Q: The target is a lipase domain-containing protein from Obtectomera, and the binder is a nanobody, numbered sequentially along its chain.

Target: MGGRFAKFVEFLQNVGVPASSLHVIGFSLGAEAAGFAGKALNSRGIRLGRITGLDPAYPGYSLTNNNGHLSRGDAIFVDVLHTNPGVLGFPQAIGDVDFYANPGKWIQPGCWVDQLLRNNELRFIYGCSHNRAWRLYAESVSNPAGFPATLCRNPVFDGCTVQIDGYMGSGANHPMSGKMYFKTNERPPFARNRV

Starting binder: EVQLAESGGGLVEPGGSLRLSCAASGRVSGIILSGWGRQAPGKQRELVATINSDGFTHYVDSVKGRFTISRDNAKNTVYLQMNSLKPEDTAVYYCNALVAIRGGDSEDSWGQGTQVTVSS

A: The structures and every effect on binding described here come from computation, not experiment.

Q: Could I32→L in CDR1, with H58→F in CDR2, boost the binder's predicted affinity?

A: No, predicted binding falls sharply. Binder I32 rests on target V87, and binder H58 on target I107 and W112. The variant has no reliable pose, so neither substitution can be singled out. The starting design remains the running best.

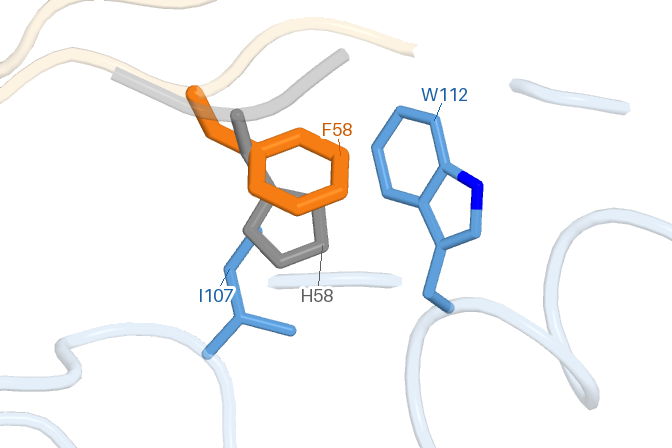
H58→F beside target I107 and W112, with the old side chain gray, the new one orange and target residues blue. Throughout, dashed lines are the polar contacts of just the one model drawn; a bond that most other predictions lack is treated as absent in the text.

Q: Claim: the variant with T50→N in CDR2 and S106→D in CDR3 is predicted to bind better than the running best. Agree or disagree?

A: Disagree; it is predicted to bind far worse. Binder T50 sits against target W106, W112 and L122, while binder S106 grazes target P59. Both replacements are more polar, which may suit these nonpolar neighbors poorly, but no dependable pose emerges.

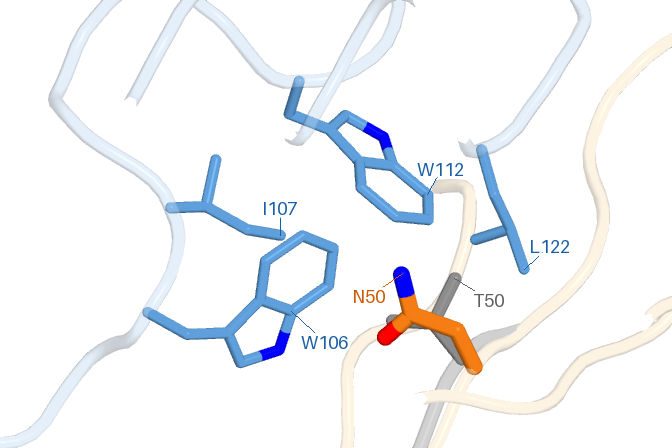
T50→N, laid onto the earlier pose, with target W106, I107, W112 and L122.

Q: Would one anticipate a drop in predicted binding with G35→M in CDR1?

A: Yes, much weaker binding is predicted. Binder G35 only brushes target L122. There may be no room for methionine's long side chain, though the model cannot place this variant with confidence.

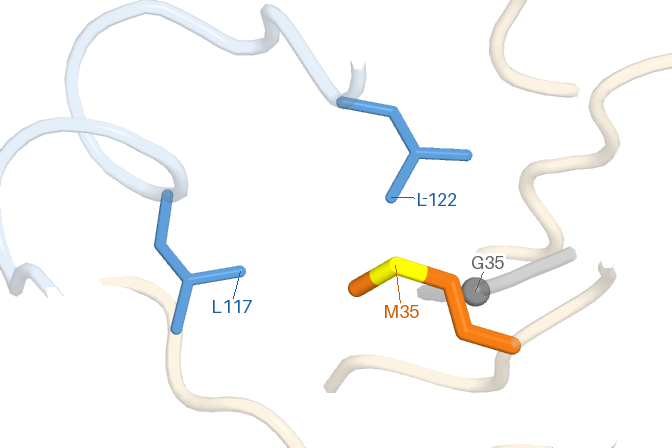
G35→M near target L117 and L122.

Q: Evaluate S34→T in CDR1 together with D108→S in CDR3.

A: The variant probably underperforms the running best by a wide margin. Binder S34 lies at the edge of target L122, and binder D108 hydrogen-bonds to target Y126. Serine may be too short for that bond, but the pose is uncertain and threonine's added bulk could also matter.

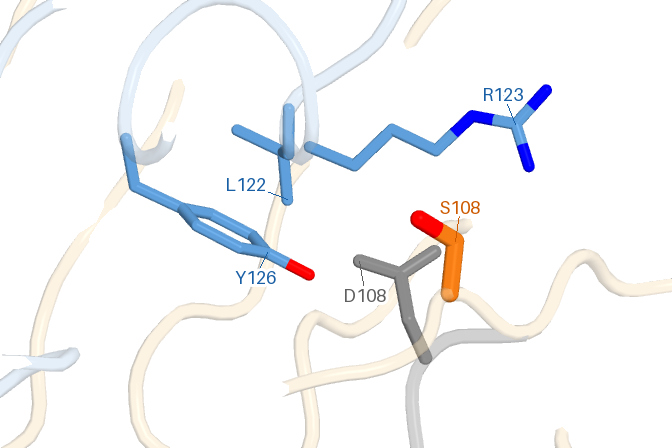
D108→S, laid onto the earlier pose, with target L122, R123 and Y126.

Q: Is the binder worse after H58→W alone?

A: Yes, it is predicted to bind far worse, with no convincing pose. Histidine fits against target I107 and W112, and the larger indole ring may crowd them. That would also fit the earlier result with phenylalanine.

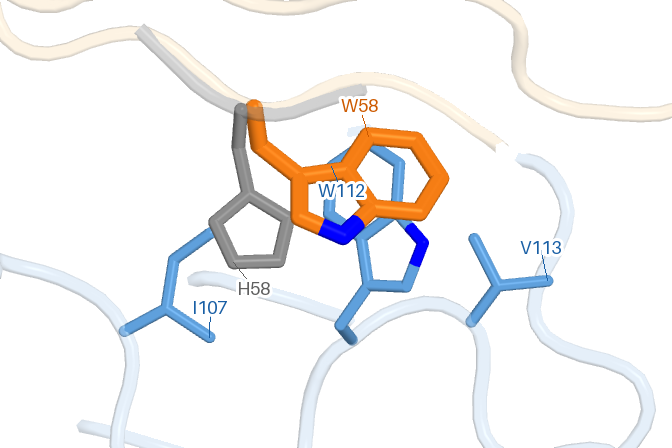
H58→W, laid onto the earlier pose, with target I107, W112 and V113.

Q: Could L33→M in CDR1, with D108→E, strengthen predicted binding?

A: No, it is expected to weaken binding greatly. Binder L33 nestles among target W106, L122 and Y126, and binder D108 hydrogen-bonds to that same tyrosine. Both substitutions keep the chemistry but change the reach. Without a trustworthy pose, their effects cannot be separated.

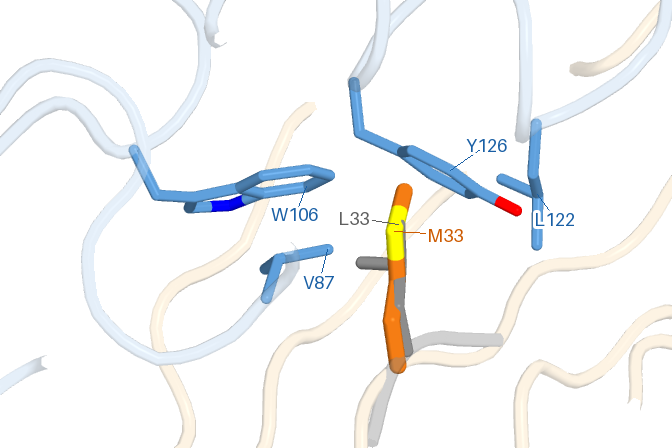
L33→M among target V87, W106, L122 and Y126.

Q: Claim: G104→H with D108→E, both in CDR3, beats the running best. Agree?

A: Disagree; predicted binding is far worse. The backbone of binder G104 hydrogen-bonds to that of target G60, and binder D108 engages target Y126. Either substitution could disturb the loop, and the modelled complex is too uncertain to say which.

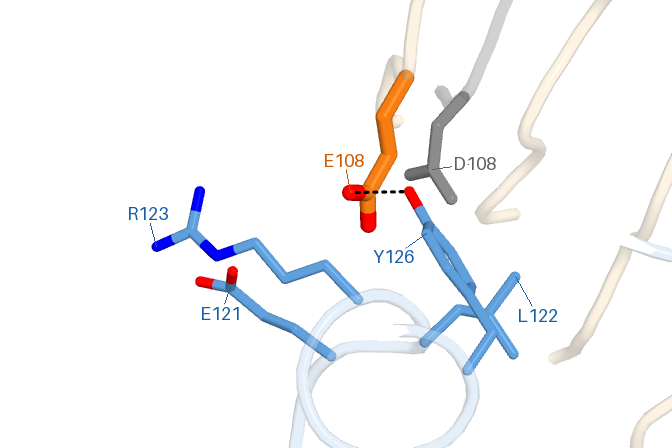
D108→E near target E121, L122, R123 and Y126.

Q: Is the variant with L98→G in CDR3 predicted to bind less well?

A: Yes, far weaker binding is predicted, and no clear pose is found. Binder L98 leans on target Y126. Glycine removes that hydrophobic side chain and may also loosen the loop.

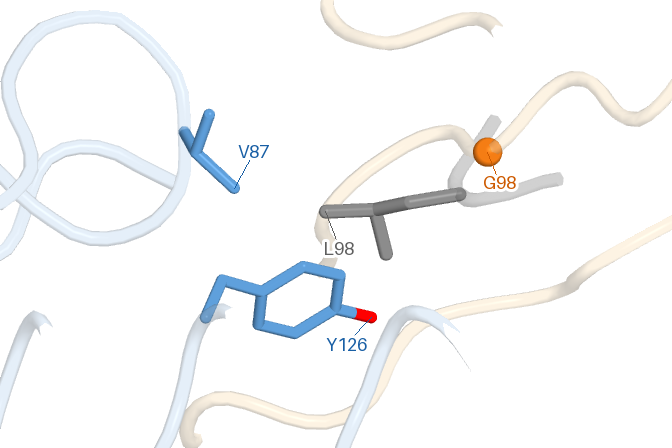
L98→G near target V87 and Y126.

Q: Evaluate S29→R in CDR1 combined with H58→N.

A: It probably outperforms the running best. Binder S29 has no lasting contact, whereas arginine just reaches target G60. Binder N58 keeps target W112 but lets go of I107. Elsewhere, binder S106 settles on target P59, while binder T50 leaves target W106 and binder V60 leaves target W112. The contacts do not reveal which substitution helps, and both are carried forward.

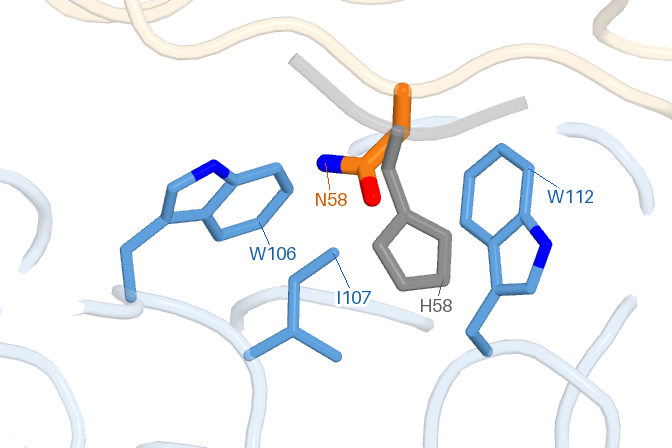
H58→N beside target W106, I107 and W112.

Q: Is the binder worse after G30→K in CDR1?

A: No, it is predicted to bind about the same. Binder G30 makes no steady contact, and lysine adds a hydrogen bond to target Y58. That bond brings no evident gain here, so the running best keeps glycine.

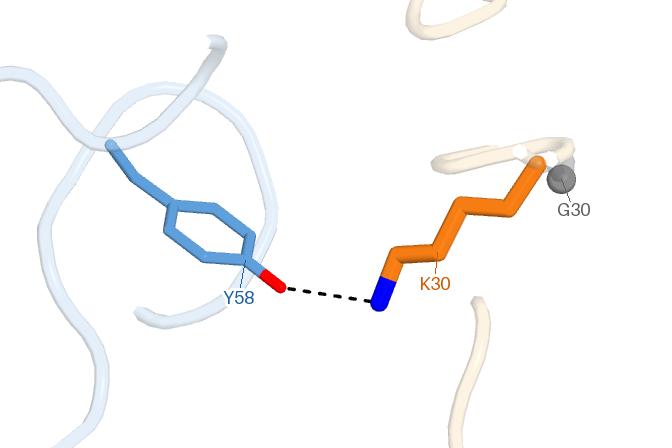
G30→K beside target Y58.

Q: Could F56→S in CDR2, with G103→R in CDR3, boost predicted affinity?

A: Yes, it likely does. Binder position 56 gives up its contact with target K105, while position 103, previously free of steady contacts, now lays arginine against target G60 and Y61. Binder N52 gains a hydrogen bond to target W106, binder G104 switches its backbone bond from target G60 to P59, and binder T50 and N58 leave target W112. The grip seems to shift toward the target's P59 loop, though neither substitution earns the credit alone. Both are kept.

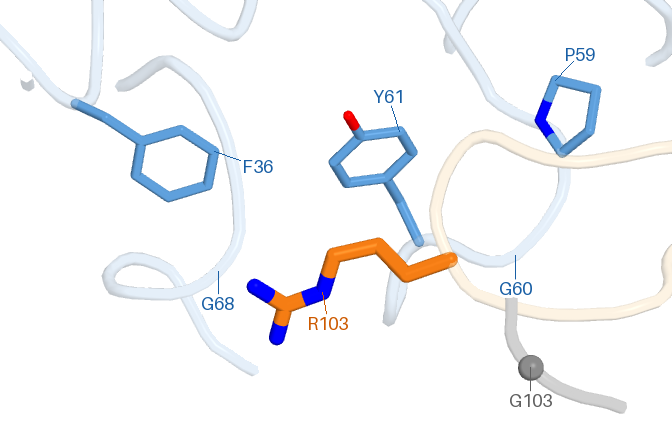
G103→R, with the old binder laid onto the new pose, near target F36, P59, G60, Y61 and G68.

Q: Claim: G30→K improves on this new running best. Agree or disagree?

A: Agree, it is predicted to bind better. Lysine again hydrogen-bonds to target Y58 where glycine offers nothing, and this time binder A100 also closes onto target P59. The same substitution may pay off now because the neighboring loop is held differently. K30 joins the running best.

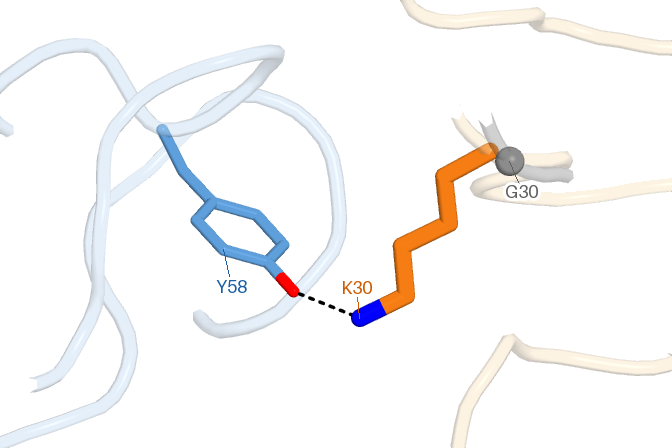
G30→K beside target Y58.

Q: Would one anticipate lower predicted affinity from I32→L with D108→E?

A: Yes, the computed binding is much weaker. Binder I32 now touches target Y58, P59 and V87, and leucine loses V87. Binder E108 keeps the hydrogen bond to target Y126 and adds contact with R123. Binder S53 gains a hydrogen bond to the backbone of target G86, but binder N52 loses its bond to target W106. These mixed changes do not account for so large a drop.

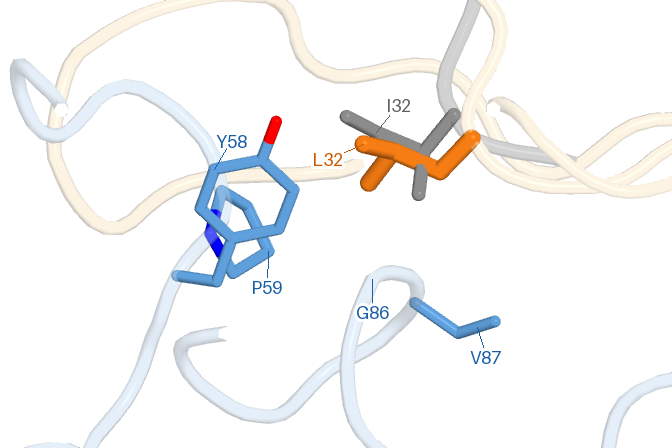
I32→L among target Y58, P59, G86 and V87.

Q: Evaluate G104→H with D105→E, both in CDR3.

A: It probably underperforms the running best. Histidine touches target Y61 but forfeits glycine's backbone bond to P59, while binder position 105 only skims P59 with either acid. Binder L47 gains target W112, but binder I32 leaves target Y58, A100 leaves target P59, and N52 loses its bond to target W106. The loop may need glycine to approach closely, though E105 could contribute.

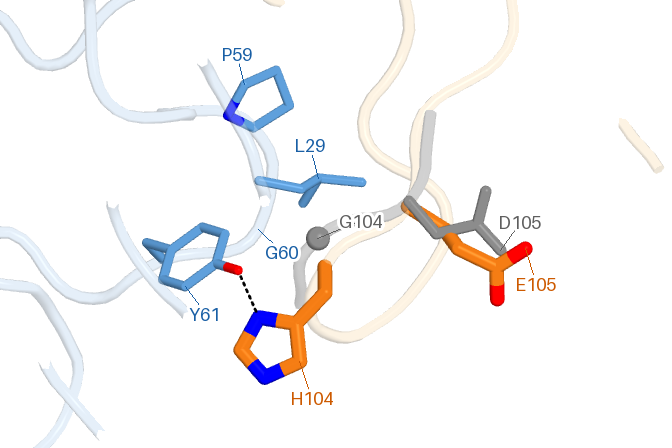
G104→H and D105→E near target L29, P59, G60 and Y61.

Q: Is the binder worse after T50→L and G104→Y?

A: Yes, it is predicted to bind worse. At binder position 50, leucine extends the contact from target L122 to W106 and W112. Binder N58 gains target I107, V60 gains target W112, and N96 bonds to target L122's backbone. However, binder Y104 only grazes target L29, P59 and G60, without the backbone bond, and binder I32, N52 and A100 suffer the same losses as in the previous variant. The added packing apparently does not compensate.

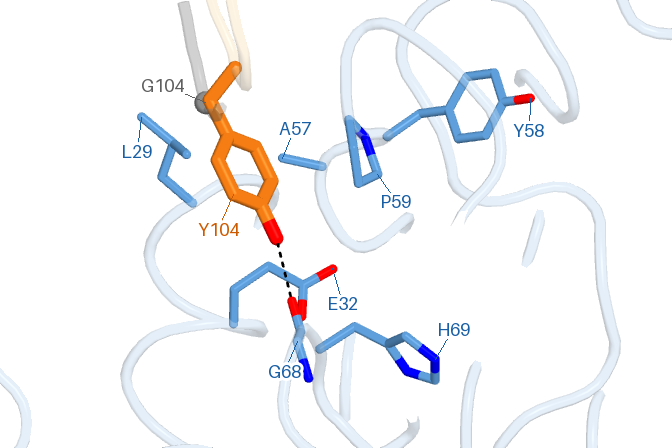
G104→Y near target L29, Y58, P59 and G68.

Q: Could D108→E by itself strengthen predicted binding?

A: No, it is predicted to reduce binding greatly. Glutamate trades aspartate's hydrogen bond to target Y126 for packing and a salt bridge with R123. An earlier variant with E108 keeps the Y126 bond and still fares badly, so the longer side chain may itself fit poorly. This substitution could account for much of the drop in the pairs containing it, leaving its partners' effects unresolved.

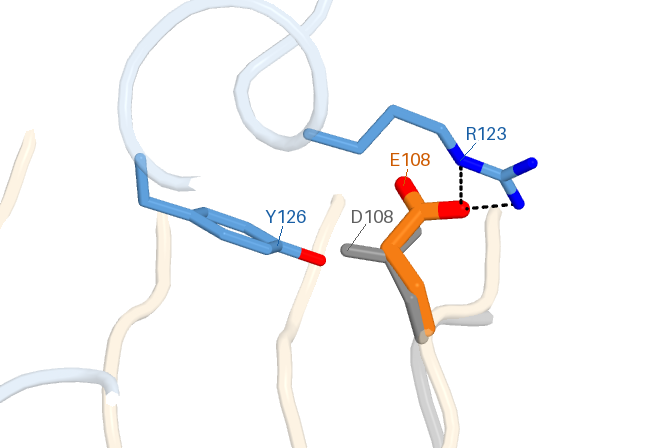
D108→E beside target R123 and Y126.

Q: Claim: S34→D with G104→S is expected to bind better than the running best. Agree?

A: Disagree; it is predicted to bind far worse, with no settled pose. Binder S34 lightly touches target L122, an unpromising neighbor for a charge, and binder G104 supplies the backbone bond to target P59. Either substitution could be responsible.

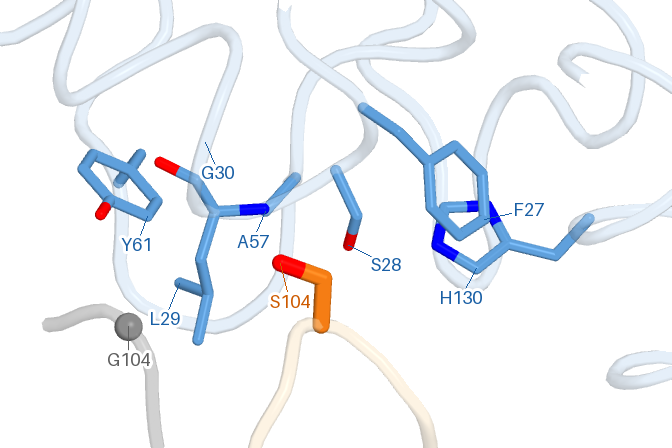
G104→S, laid onto the earlier pose, near target F27, S28, L29, Y61 and H130.

Q: Is the variant with S53→Y in CDR2 predicted to bind less well?

A: No, better binding is predicted. Binder S53 hardly reaches target Y58 and G86, while tyrosine packs against both and against P91. Its broad ring plausibly fills space that serine leaves open, outweighing binder N52's lost packing on target W106. Y53 is kept.

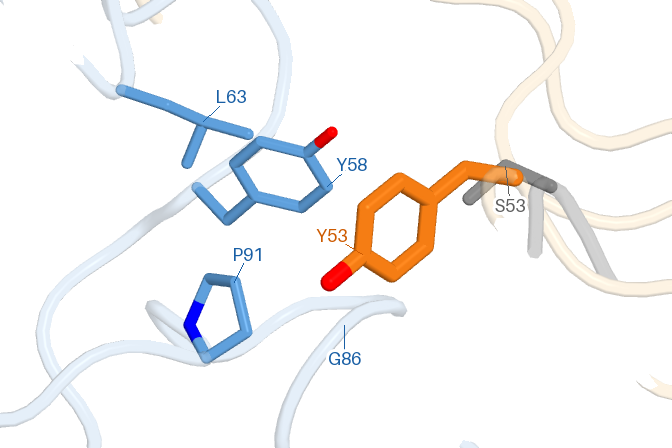
S53→Y among target Y58, L63, G86 and P91.

Q: Which design is best overall?

A: That last variant, predicted to bind far better than the start, with a confidently modelled interface. It carries S29→R, G30→K, S53→Y, F56→S, H58→N and G103→R.

Final binder: EVQLAESGGGLVEPGGSLRLSCAASGRVRKIILSGWGRQAPGKQRELVATINYDGSTNYVDSVKGRFTISRDNAKNTVYLQMNSLKPEDTAVYYCNALVAIRRGDSEDSWGQGTQVTVSS

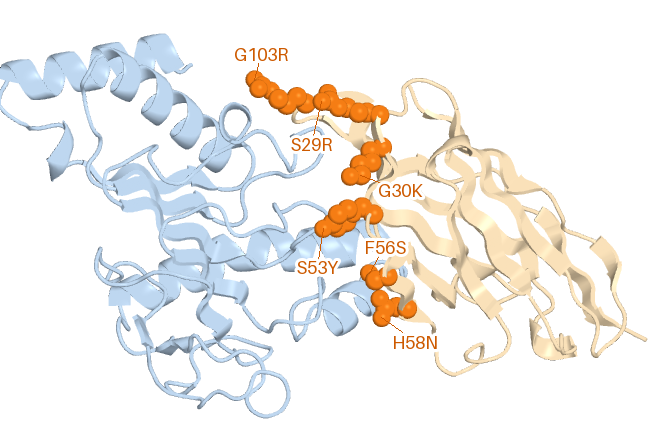
The final complex, with the target pale blue, the binder pale orange and side chains that differ from the start as orange spheres.

Q: What does this target want from a binder?

A: The predictions favor hydrophobic side chains against target V87, W106, L122 and Y126, supplied by binder I32, L33, L47 and L98, with T50 alongside. They also favor keeping the short acid D108 for its hydrogen bond to target Y126, while binder N52 bonds to target W106 and binder W110 rests on target E121.

The predicted gains accompany closer coverage of the target's Y58 to Y61 loop. An aromatic residue at binder position 53 packs on target Y58, G86 and P91, and lysine at 30 hydrogen-bonds to target Y58. Arginines at binder positions 29 and 103 reach target G60, with R103 also covering F36 and Y61, although each arrives with another substitution. Binder A100, G104 and S106 gather around target P59.

The predictions argue against methionine at binder position 35, tryptophan at 58, glycine at 98 and glutamate at 108, despite its salt bridge. Replacing binder G104 or S34 also looks unfavorable, though that evidence comes only from paired substitutions.